The target is a protein from Alphaproteobacteria that contains an L,D-transpeptidase catalytic domain. The binding site is a largely hydrophobic patch of strands, bordered by loops and a short helical stretch that carry charged side chains.

Target sequence: MREAVQPAAIDDSGAKTESLQLASRTPSSFPKFHIRTTALPKLADMVLVRKGARTLSLMKDGGIIRSFRMALGKTPVGHKVFEGDGRTPEGFYTIDARRAASNFYKALHISYPRPDDVSRARALGASPGGAIMIHGLPNDISADYVGHPYEDWTDGCIAVTNAEMDEIWKMVSPGIPIVILP

The binder is a 71-residue miniprotein with three helices.

Starting binder sequence: NDEEGLSPEERFHERNARIAIKGLWKLFDDKDELLRILRQFARRPAQEARVIKETLKEARAEEAAERRRRQ

Here is the predicted structure of the unmutated complex.
């Protein structure tokens, strides 16, 4: 059981070249089938979430370079209005921070609430909430246990699998826009 | 831009919103669908509505100019 969690290929690194210098002047990049240009990962310049389609897409220069199925807050229709409403925000935001250690594996913070979100919640006598992330699964919990991705199970965050979050982590730098469409 | 009275945070948000809108414009083949979606946001505070309108005007102009250069 526990051994299945640790891939046996961990020791394939036994052949370390002693003078291997990362980012060396010459690329010892592995080609691979598009799989890589190992020299530079492809970086997104924006994130697009389509709530109705349940897709999170990474974009570059107006094109989609990667897409993931994702799960939303438990009240999946409509823009978030107040803390505890289970809704995922809609509109224009920024990915403004990373959380490498999270109760949901890894997370990227979304700049909700903005001033207009705060004003709207205050008009109702409520808090706008916060801590809206793109994140993985709850730690030590399977996708099936929470119903991912077929059930919207978060409190307003956007969830993907842990493997998908690793891809997002490598391709999304803090500071880029995210737009969340209905 | 200090001269317009926007805080640095507001300028950064507007910059990012413009990037996102231009990306959406290039992505969506059906521009009418994109405009219908974005109208939902134009009812928000004037800052957001202004950025959407200005950026869409720029994106249309850039697309038209590009078509003329290809002819």
């Amino acid at each position: 059981m526990r051994e299945a969690v640790q891939p046996a290929a961990i020791d394939d690194s036994g052949a370390k070249t002693e003078s291997l210098q990362l980012a060396s002047r010459t690329p010892s990049s592995f080609p691979k089938f598009h799989i890589r240009t190992t020299a530079l990962p492809k970086l997104a310049d924006m994130v697009l979430v389509r709530k109705g389609a349940r897709t999170l897409s990474l974009m570059k220069d107006g094109g989609i370079i990667r897409s993931f199925r994702m799960a939303l807050g438990k009240t999946p229709v409509g823009h978030k209005v107040f803390e505890g409403d289970g809704r995922t925000p809609e509109g224009f935001y920024t990915i403004d921070a990373r959380r490498a250690a999270s109760n949901f594996y890894k997370a990227l913070h979304i700049s909700y609430p903005r001033p207009d979100d705060v004003s709207r919640a205050r008009a109702l006598g409520a808090s706008p909430g916060g801590a809206i992330m793109i994140h993985g699964l709850p730690n030590d919990i399977s996708a099936d246990y929470v119903g991912h991705p077929y059930e919207d199970w978060t409190d307003g965050c956007i969830a993907v699998t842990n493997a998908e979050m690793d891809e997002i982590w490598k391709m999304v730098s803090p500071g880029i826009p995210i737009v969340i469409l209905p | 831009n200090d001269e317009e009275g926007l805080s640095p945070e507001e300028r950064f948000h507007e910059r990012n919103a413009r990037i996102a809108i231009k990306g959406l414009w290039k992505l969506f083949d059906d521009k009418d669908e994109l405009l219908r979606i974005l109208r939902q946001f134009a009812r928000r505070p004037a800052q957001e509505a202004r950025v959407i309108k200005e950026t869409l005007k720029e994106a249309r102009a850039e697309e038209a100019a590009e078509r003329r250069r290809r002819q």

All structures and binding outcomes described here are computational predictions, and none has been measured by experiment. Binder helix 1 lies across the target's F92, P177, V179 and M46, helix 2 meets its L181 and E90, and helix 3 also reaches F92. Each mutant is compared with the parent sequence, the best design up to that point. Mutations always refer to the binder.

## Mutant 1: G23T and E48W

G23 in helix 1 grazes the target's M46, M59 and G62, while E48 in helix 3 grazes its F92. The calculation is indifferent to the pair, and the parent stays. T23 packs against M46 and W48 against F92, but binder L24 loses M46, and binder H13 and L38 lose F92. The new packing may merely replace the old.

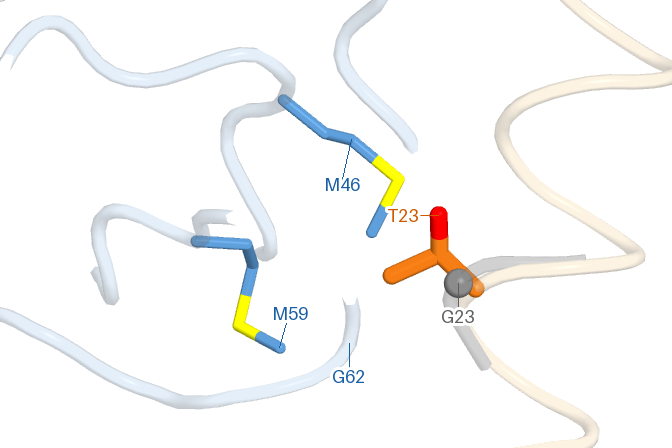
G23T near target M46, M59 and G62, with the old side chain in gray, the new one in orange and target residues in blue. In every panel, a dashed line is a polar contact in that particular model; a bond that most other predictions lack is treated as absent in the text.

## Mutant 2: F28V and Q40R

The loop residue F28 lightly touches target R50 and L181, and Q40 in helix 2 brushes target P182. Predicted binding is essentially unchanged, so neither mutation is kept. V28 and R40 make no lasting contact, which suggests that the original light touches contribute little.

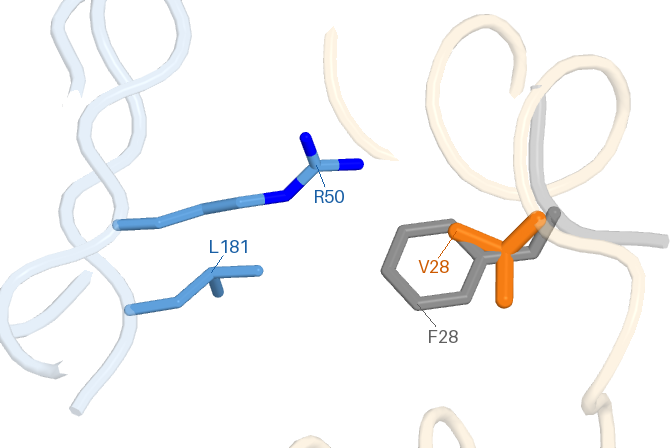
F28V with target R50 and L181.

## Mutant 3: R43K

R43 in helix 2 has no consistent contact with the target. The mutant is expected to bind about as well as the parent, which is retained. K43 also stays clear of the target and preserves the positive charge, so the interface has little to respond to.

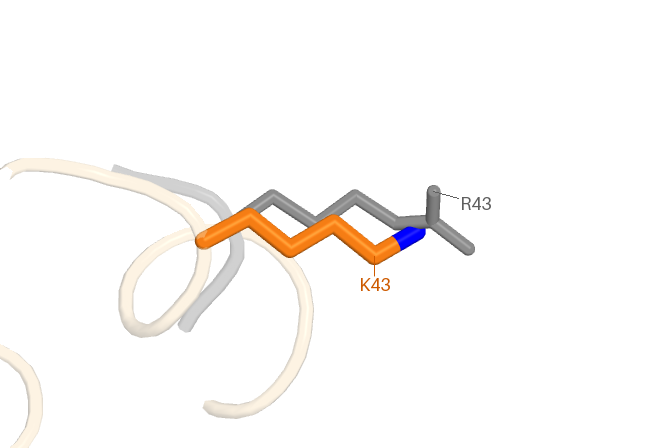
R43K, with no target residue near enough to draw.

## Mutant 4: G23V and F28K

G23 skims target M46, M59 and G62, and F28 skims target R50 and L181. There is no predicted gain or loss, and the parent stands. V23 packs on M46, K28 makes no stable contact, and binder D29 forms a salt bridge with R50. However, binder L24, K26 and L27 lose M46, G62 and M59, respectively, so the changes may cancel.

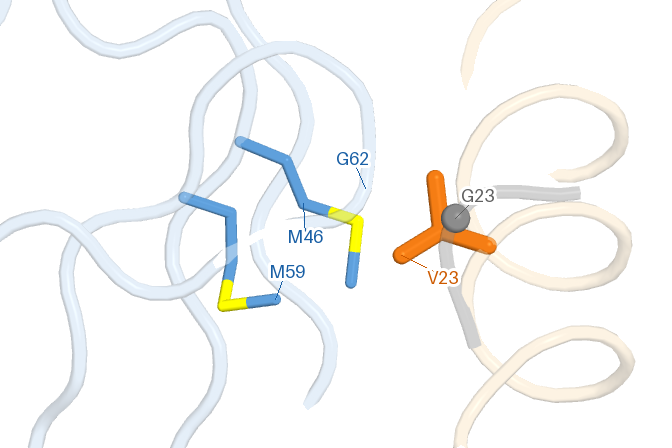
G23V beside target M46, M59 and G62.

## Mutant 5: S7T and E48D

S7 lies in a loop with no regular target contact, and E48 only just reaches target F92. This mutant is favored by the calculation and becomes the parent sequence. T7 remains off the interface, whereas D48 forms a salt bridge with target R114, and binder L24 adds contact with target L181. Aspartate, one methylene shorter than glutamate, seems to place its charge better, although the two mutations are not tested separately.

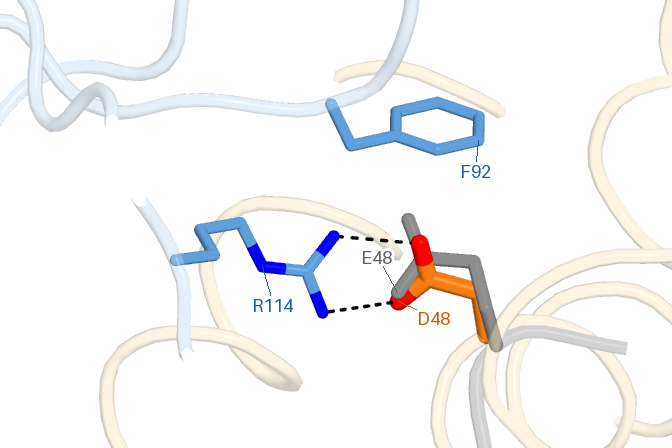
E48D with target F92 and R114.

## Mutant 6: I21L and R44Y

I21 in helix 1 rests on target F92. R44 in helix 2 hydrogen-bonds to target H79 and the backbone of E90, but lies near the like charge of target R120. The calculation shows no clear preference, and the parent is kept. L21 and Y44 both pack on F92. Losing the hydrogen bonds may be balanced by aromatic packing and relief of repulsion.

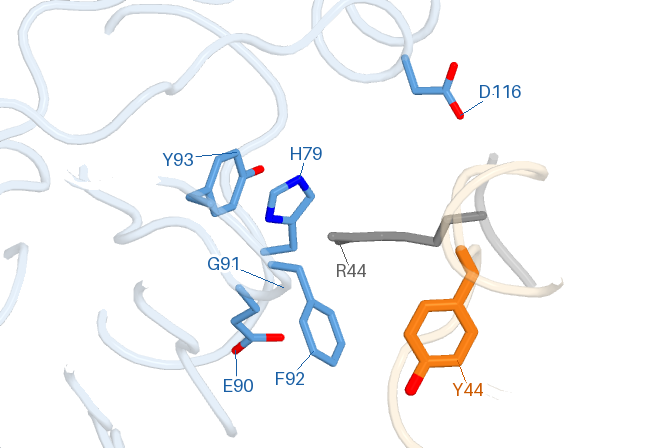
R44Y among target residues including H79, E90 and F92.

## Mutant 7: N16D

N16 in helix 1 hydrogen-bonds to target T94 and the backbone of G175, and lies against P177. The result is a predicted loss, and the mutation is dropped. D16 keeps T94 and P177 but loses the bond to G175, while binder F12 also leaves G175. Unlike asparagine, aspartate cannot donate a hydrogen bond to a backbone carbonyl, and its charge is probably costly to bury here.

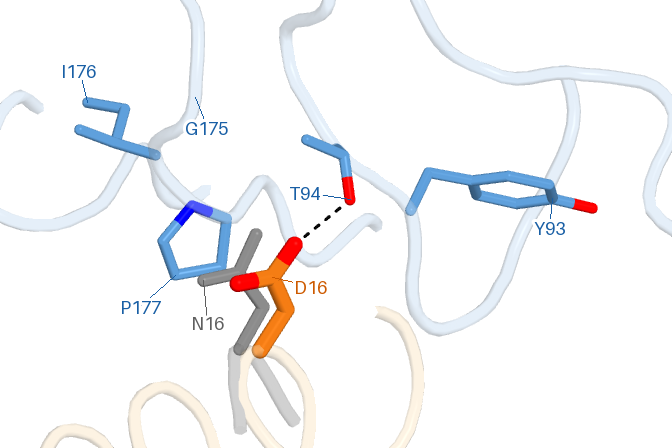
N16D with target T94, G175, P177 and their neighbors.

## Mutant 8: G23L and L24S

G23 has only glancing contacts, while its neighbor L24 packs against target M46, L48, V179 and L181. This mutant is expected to be a much weaker binder and is discarded. L23 reaches target M46, D61 and G62, but S24 scarcely touches M46 and V179. Because threonine and valine are tolerated at 23, the likelier cause is that small, polar serine leaves a hydrophobic patch uncovered, though harm from L23 cannot be excluded.

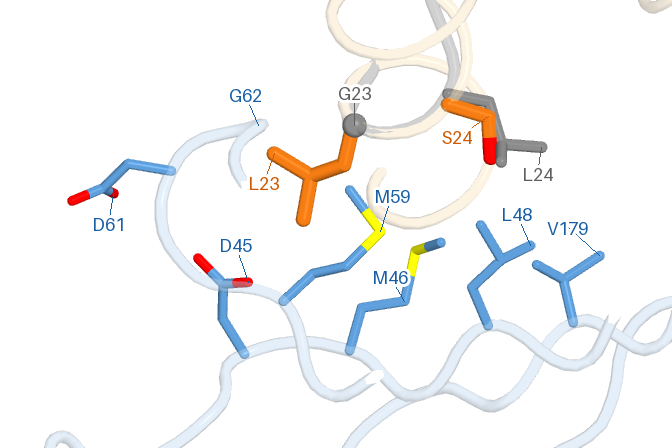
G23L and L24S with target residues including M46, L48, G62 and V179.

## Mutant 9: Q40I and D48E

Q40 brushes target P182, and D48 holds the salt bridge with target R114. The calculation disfavors the pair, leaving the parent in place. I40 has no lasting contact. E48 gives up the bridge and sits near the negative charge of target D116, and binder R44 loses its hydrogen bond to target H79. Exchanging attraction for repulsion at 48 plausibly accounts for the result.

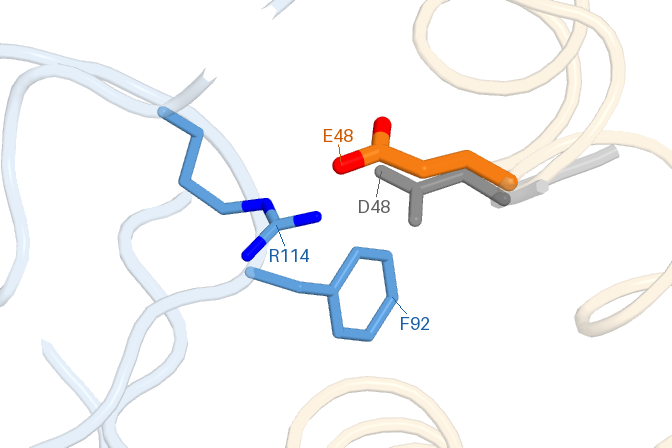
D48E with target F92 and R114.

## Mutant 10: I19M

I19 in helix 1 lies against target P177. A weaker binder is expected, so isoleucine stays. M19 still packs on P177, and the only bond lost is the distant one between binder R44 and target H79. The contacts offer no clear explanation, although flexible methionine may pay more entropy to settle into place.

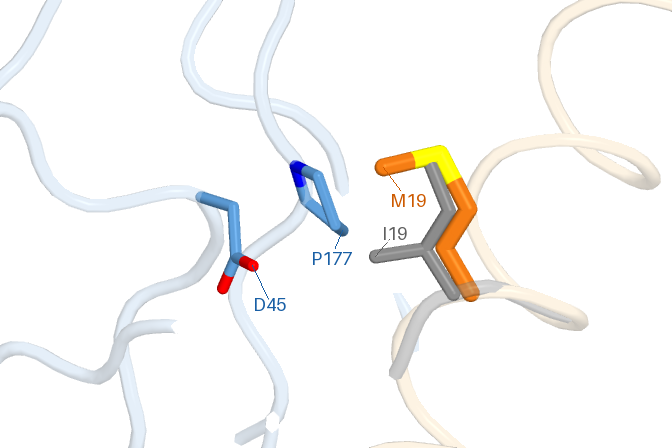
I19M near target D45 and P177.

## Mutant 11: N16Y and A17M

N16 bonds to target T94 and G175, and A17 sits against target F92. The predicted loss is large, and neither mutation is carried forward. Y16 packs on T94, G175 and P177 and keeps the backbone bond, but not the bond to T94. M17 still meets F92. Binder F12 loses G175, and binder A20 and L24 lose target V179, suggesting that the added bulk shifts helix 1.

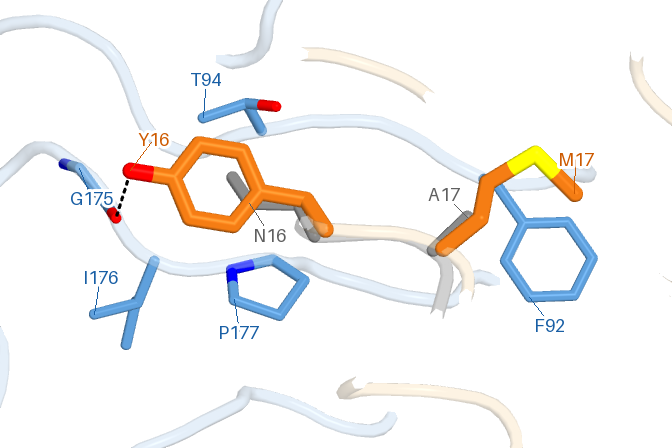
N16Y and A17M with target residues including F92, T94, G175 and P177.

## Mutant 12: R15Y

R15 in helix 1 makes only slight contact with target G175. The mutation is disfavored by the calculation and is not kept. Y15 has no persistent target contact, and the salt bridge between binder D48 and target R114 disappears. Any effect is probably indirect, since the local contacts do not explain it.

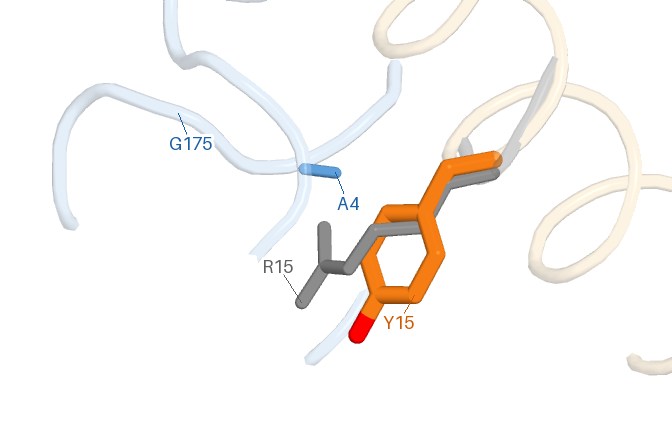
R15Y with target A4 and G175.

## Mutant 13: A20V and Q47E

A20 in helix 1 nestles against target F92, P177 and V179, and Q47 in helix 3 hydrogen-bonds to target R114. The calculation strongly disfavors this mutant, so the parent remains. V20 adds target M46, but binder H13 loses F92 and binder L24 loses target L181. E47 makes no stable contact, despite a charge that could pair with R114. Either the lost hydrogen bond or the fit of β-branched valine in the helix could be responsible.

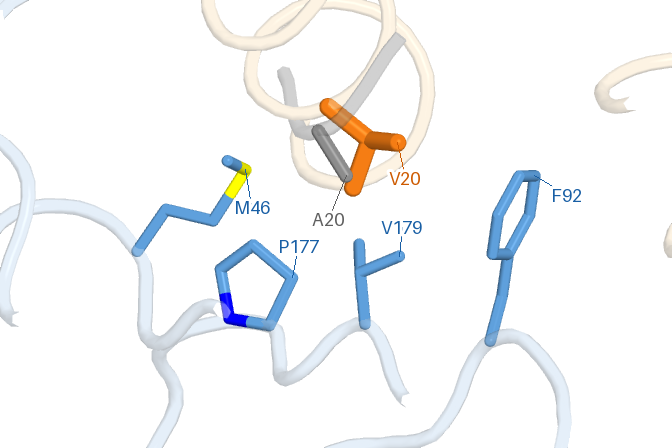
A20V against target M46, F92, P177 and V179.

## Mutant 14: P45G

P45, in the loop between helices 2 and 3, packs against target D116. This single mutation gives a predicted gain, and the mutant becomes the parent sequence. G45 hardly touches D116. Binder R44 now forms a salt bridge with target E90 and no longer lies close to target R120, although its hydrogen bond to H79 and the bridge from binder D48 to target R114 are lost. A more flexible loop probably lets R44 find a better electrostatic setting.

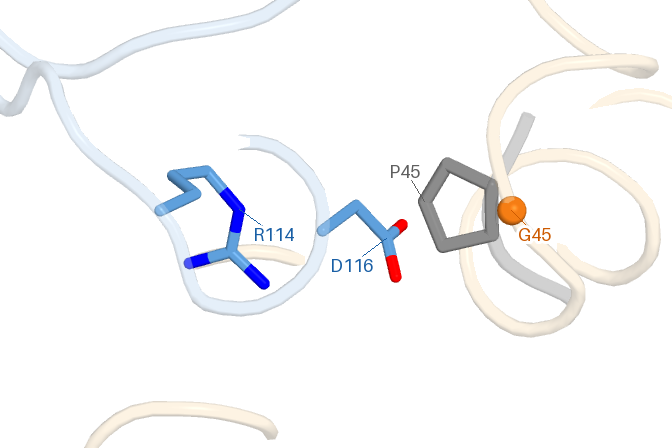
P45G near target R114 and D116.

## Mutant 15: A20L and G45S

In the new parent, A20 contacts target F92 and V179, and G45 grazes target D116. Expected binding is about the same, and the parent is retained. L20 extends to target M46, P177 and I178, while S45 hydrogen-bonds to D116. Binder R44 loses its bond to the target's E90 backbone, perhaps offsetting these additions. Position 20 can apparently hold a larger side chain, so size alone is unlikely to explain mutant 13.

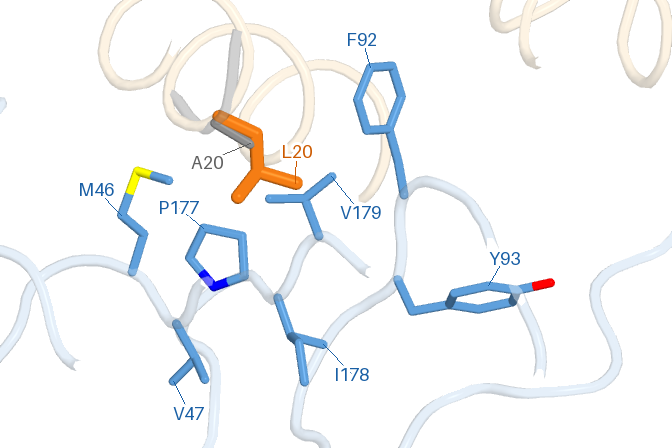
A20L among target residues including M46, F92, P177, I178 and V179.

## Mutant 16: Q40R and V51I

Q40 lightly touches target P182, and V51 in helix 3 has no regular target contact. The pair is neutral in the calculation and is not adopted. R40 packs against P182, while I51 stays off the interface. An extra contact at the rim seems to matter little.

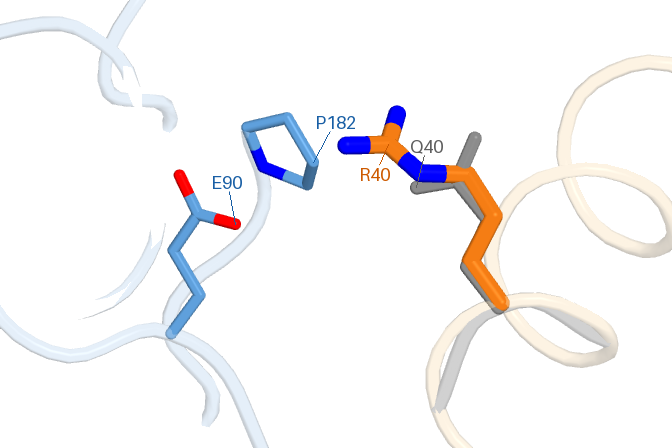
Q40R with target E90 and P182.

## Mutant 17: N16V and K26R

N16 makes its two hydrogen bonds to target T94 and G175, and K26 in helix 1 rests on target G62. Neither a gain nor a loss is predicted, so the parent stands. V16 keeps only the packing on target P177, but binder F12 gains T94 and R26 hydrogen-bonds to the backbone of target D61. These may compensate, or the bonds of N16 may be dispensable when its replacement is small and uncharged.

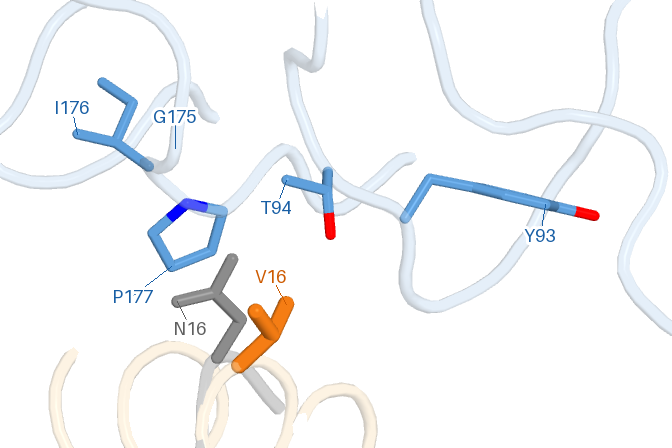
N16V with target T94, G175, P177 and their neighbors.

## Mutant 18: I19V and D48E

I19 packs on target P177, and D48 now merely grazes target F92. The mutant is expected to bind much like the parent, which is kept. V19 retains P177. E48 again approaches target D116, and binder R44 trades its bridge with target E90 for proximity to R120. That these unfavorable changes cost so little is unexplained, though unlike in mutant 9, D48 has no salt bridge to lose.

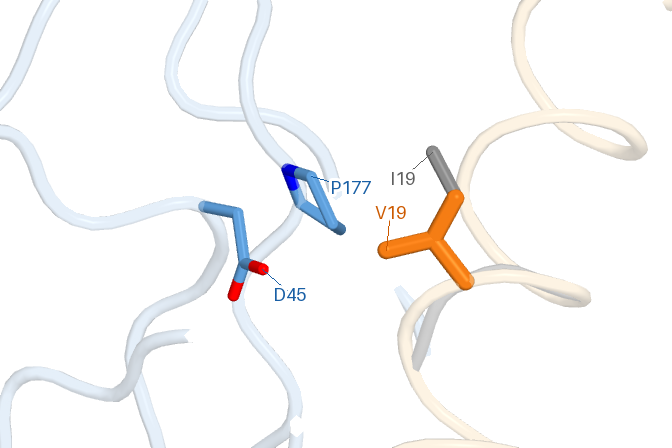
I19V near target D45 and P177.

## What the predictions favor

The best design is mutant 14, which carries S7T, P45G and E48D. It is expected to be a much stronger binder than the starting design, and its interface is modelled with confidence.

Final binder sequence: NDEEGLTPEERFHERNARIAIKGLWKLFDDKDELLRILRQFARRGAQDARVIKETLKEARAEEAAERRRRQ

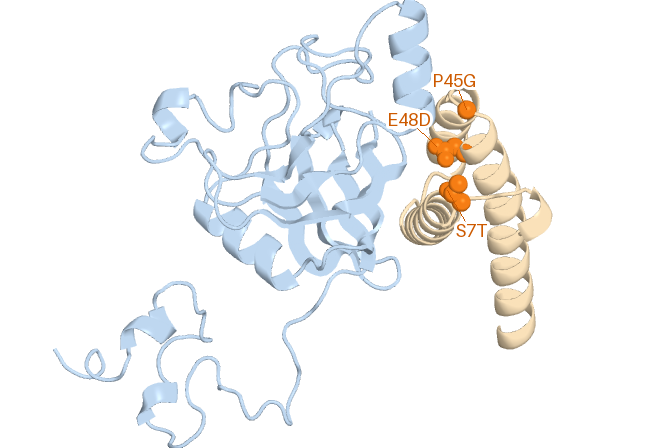
The final complex, with the target in pale blue, the binder in pale orange and side chains that differ from the start as orange spheres.

The predictions favor hydrophobic coverage of the target's strands. Binder A17, A20, I21, F41 and I52 gather around target F92, while binder L24 covers target M46, L48, V179 and L181. Position 24 appears to need a large nonpolar side chain. Against target P177, a branched residue at binder position 19 fares better than methionine, and position 16 suits a compact, uncharged residue such as asparagine.

At the polar edge, the calculation favors a flexible glycine at binder position 45, with R44 paired to target E90. Binder H13 and Q47 hydrogen-bond to target R114, and aspartate at 48 does at least as well as glutamate, which strays toward target D116.

The changes to avoid are a negative charge at binder position 16, tyrosine at 15 and methionine at 19, along with the combinations N16Y with A17M, A20V with Q47E, and G23L with L24S. Extra contacts at rim positions such as 23 and 40 bring no predicted gain in the combinations tried.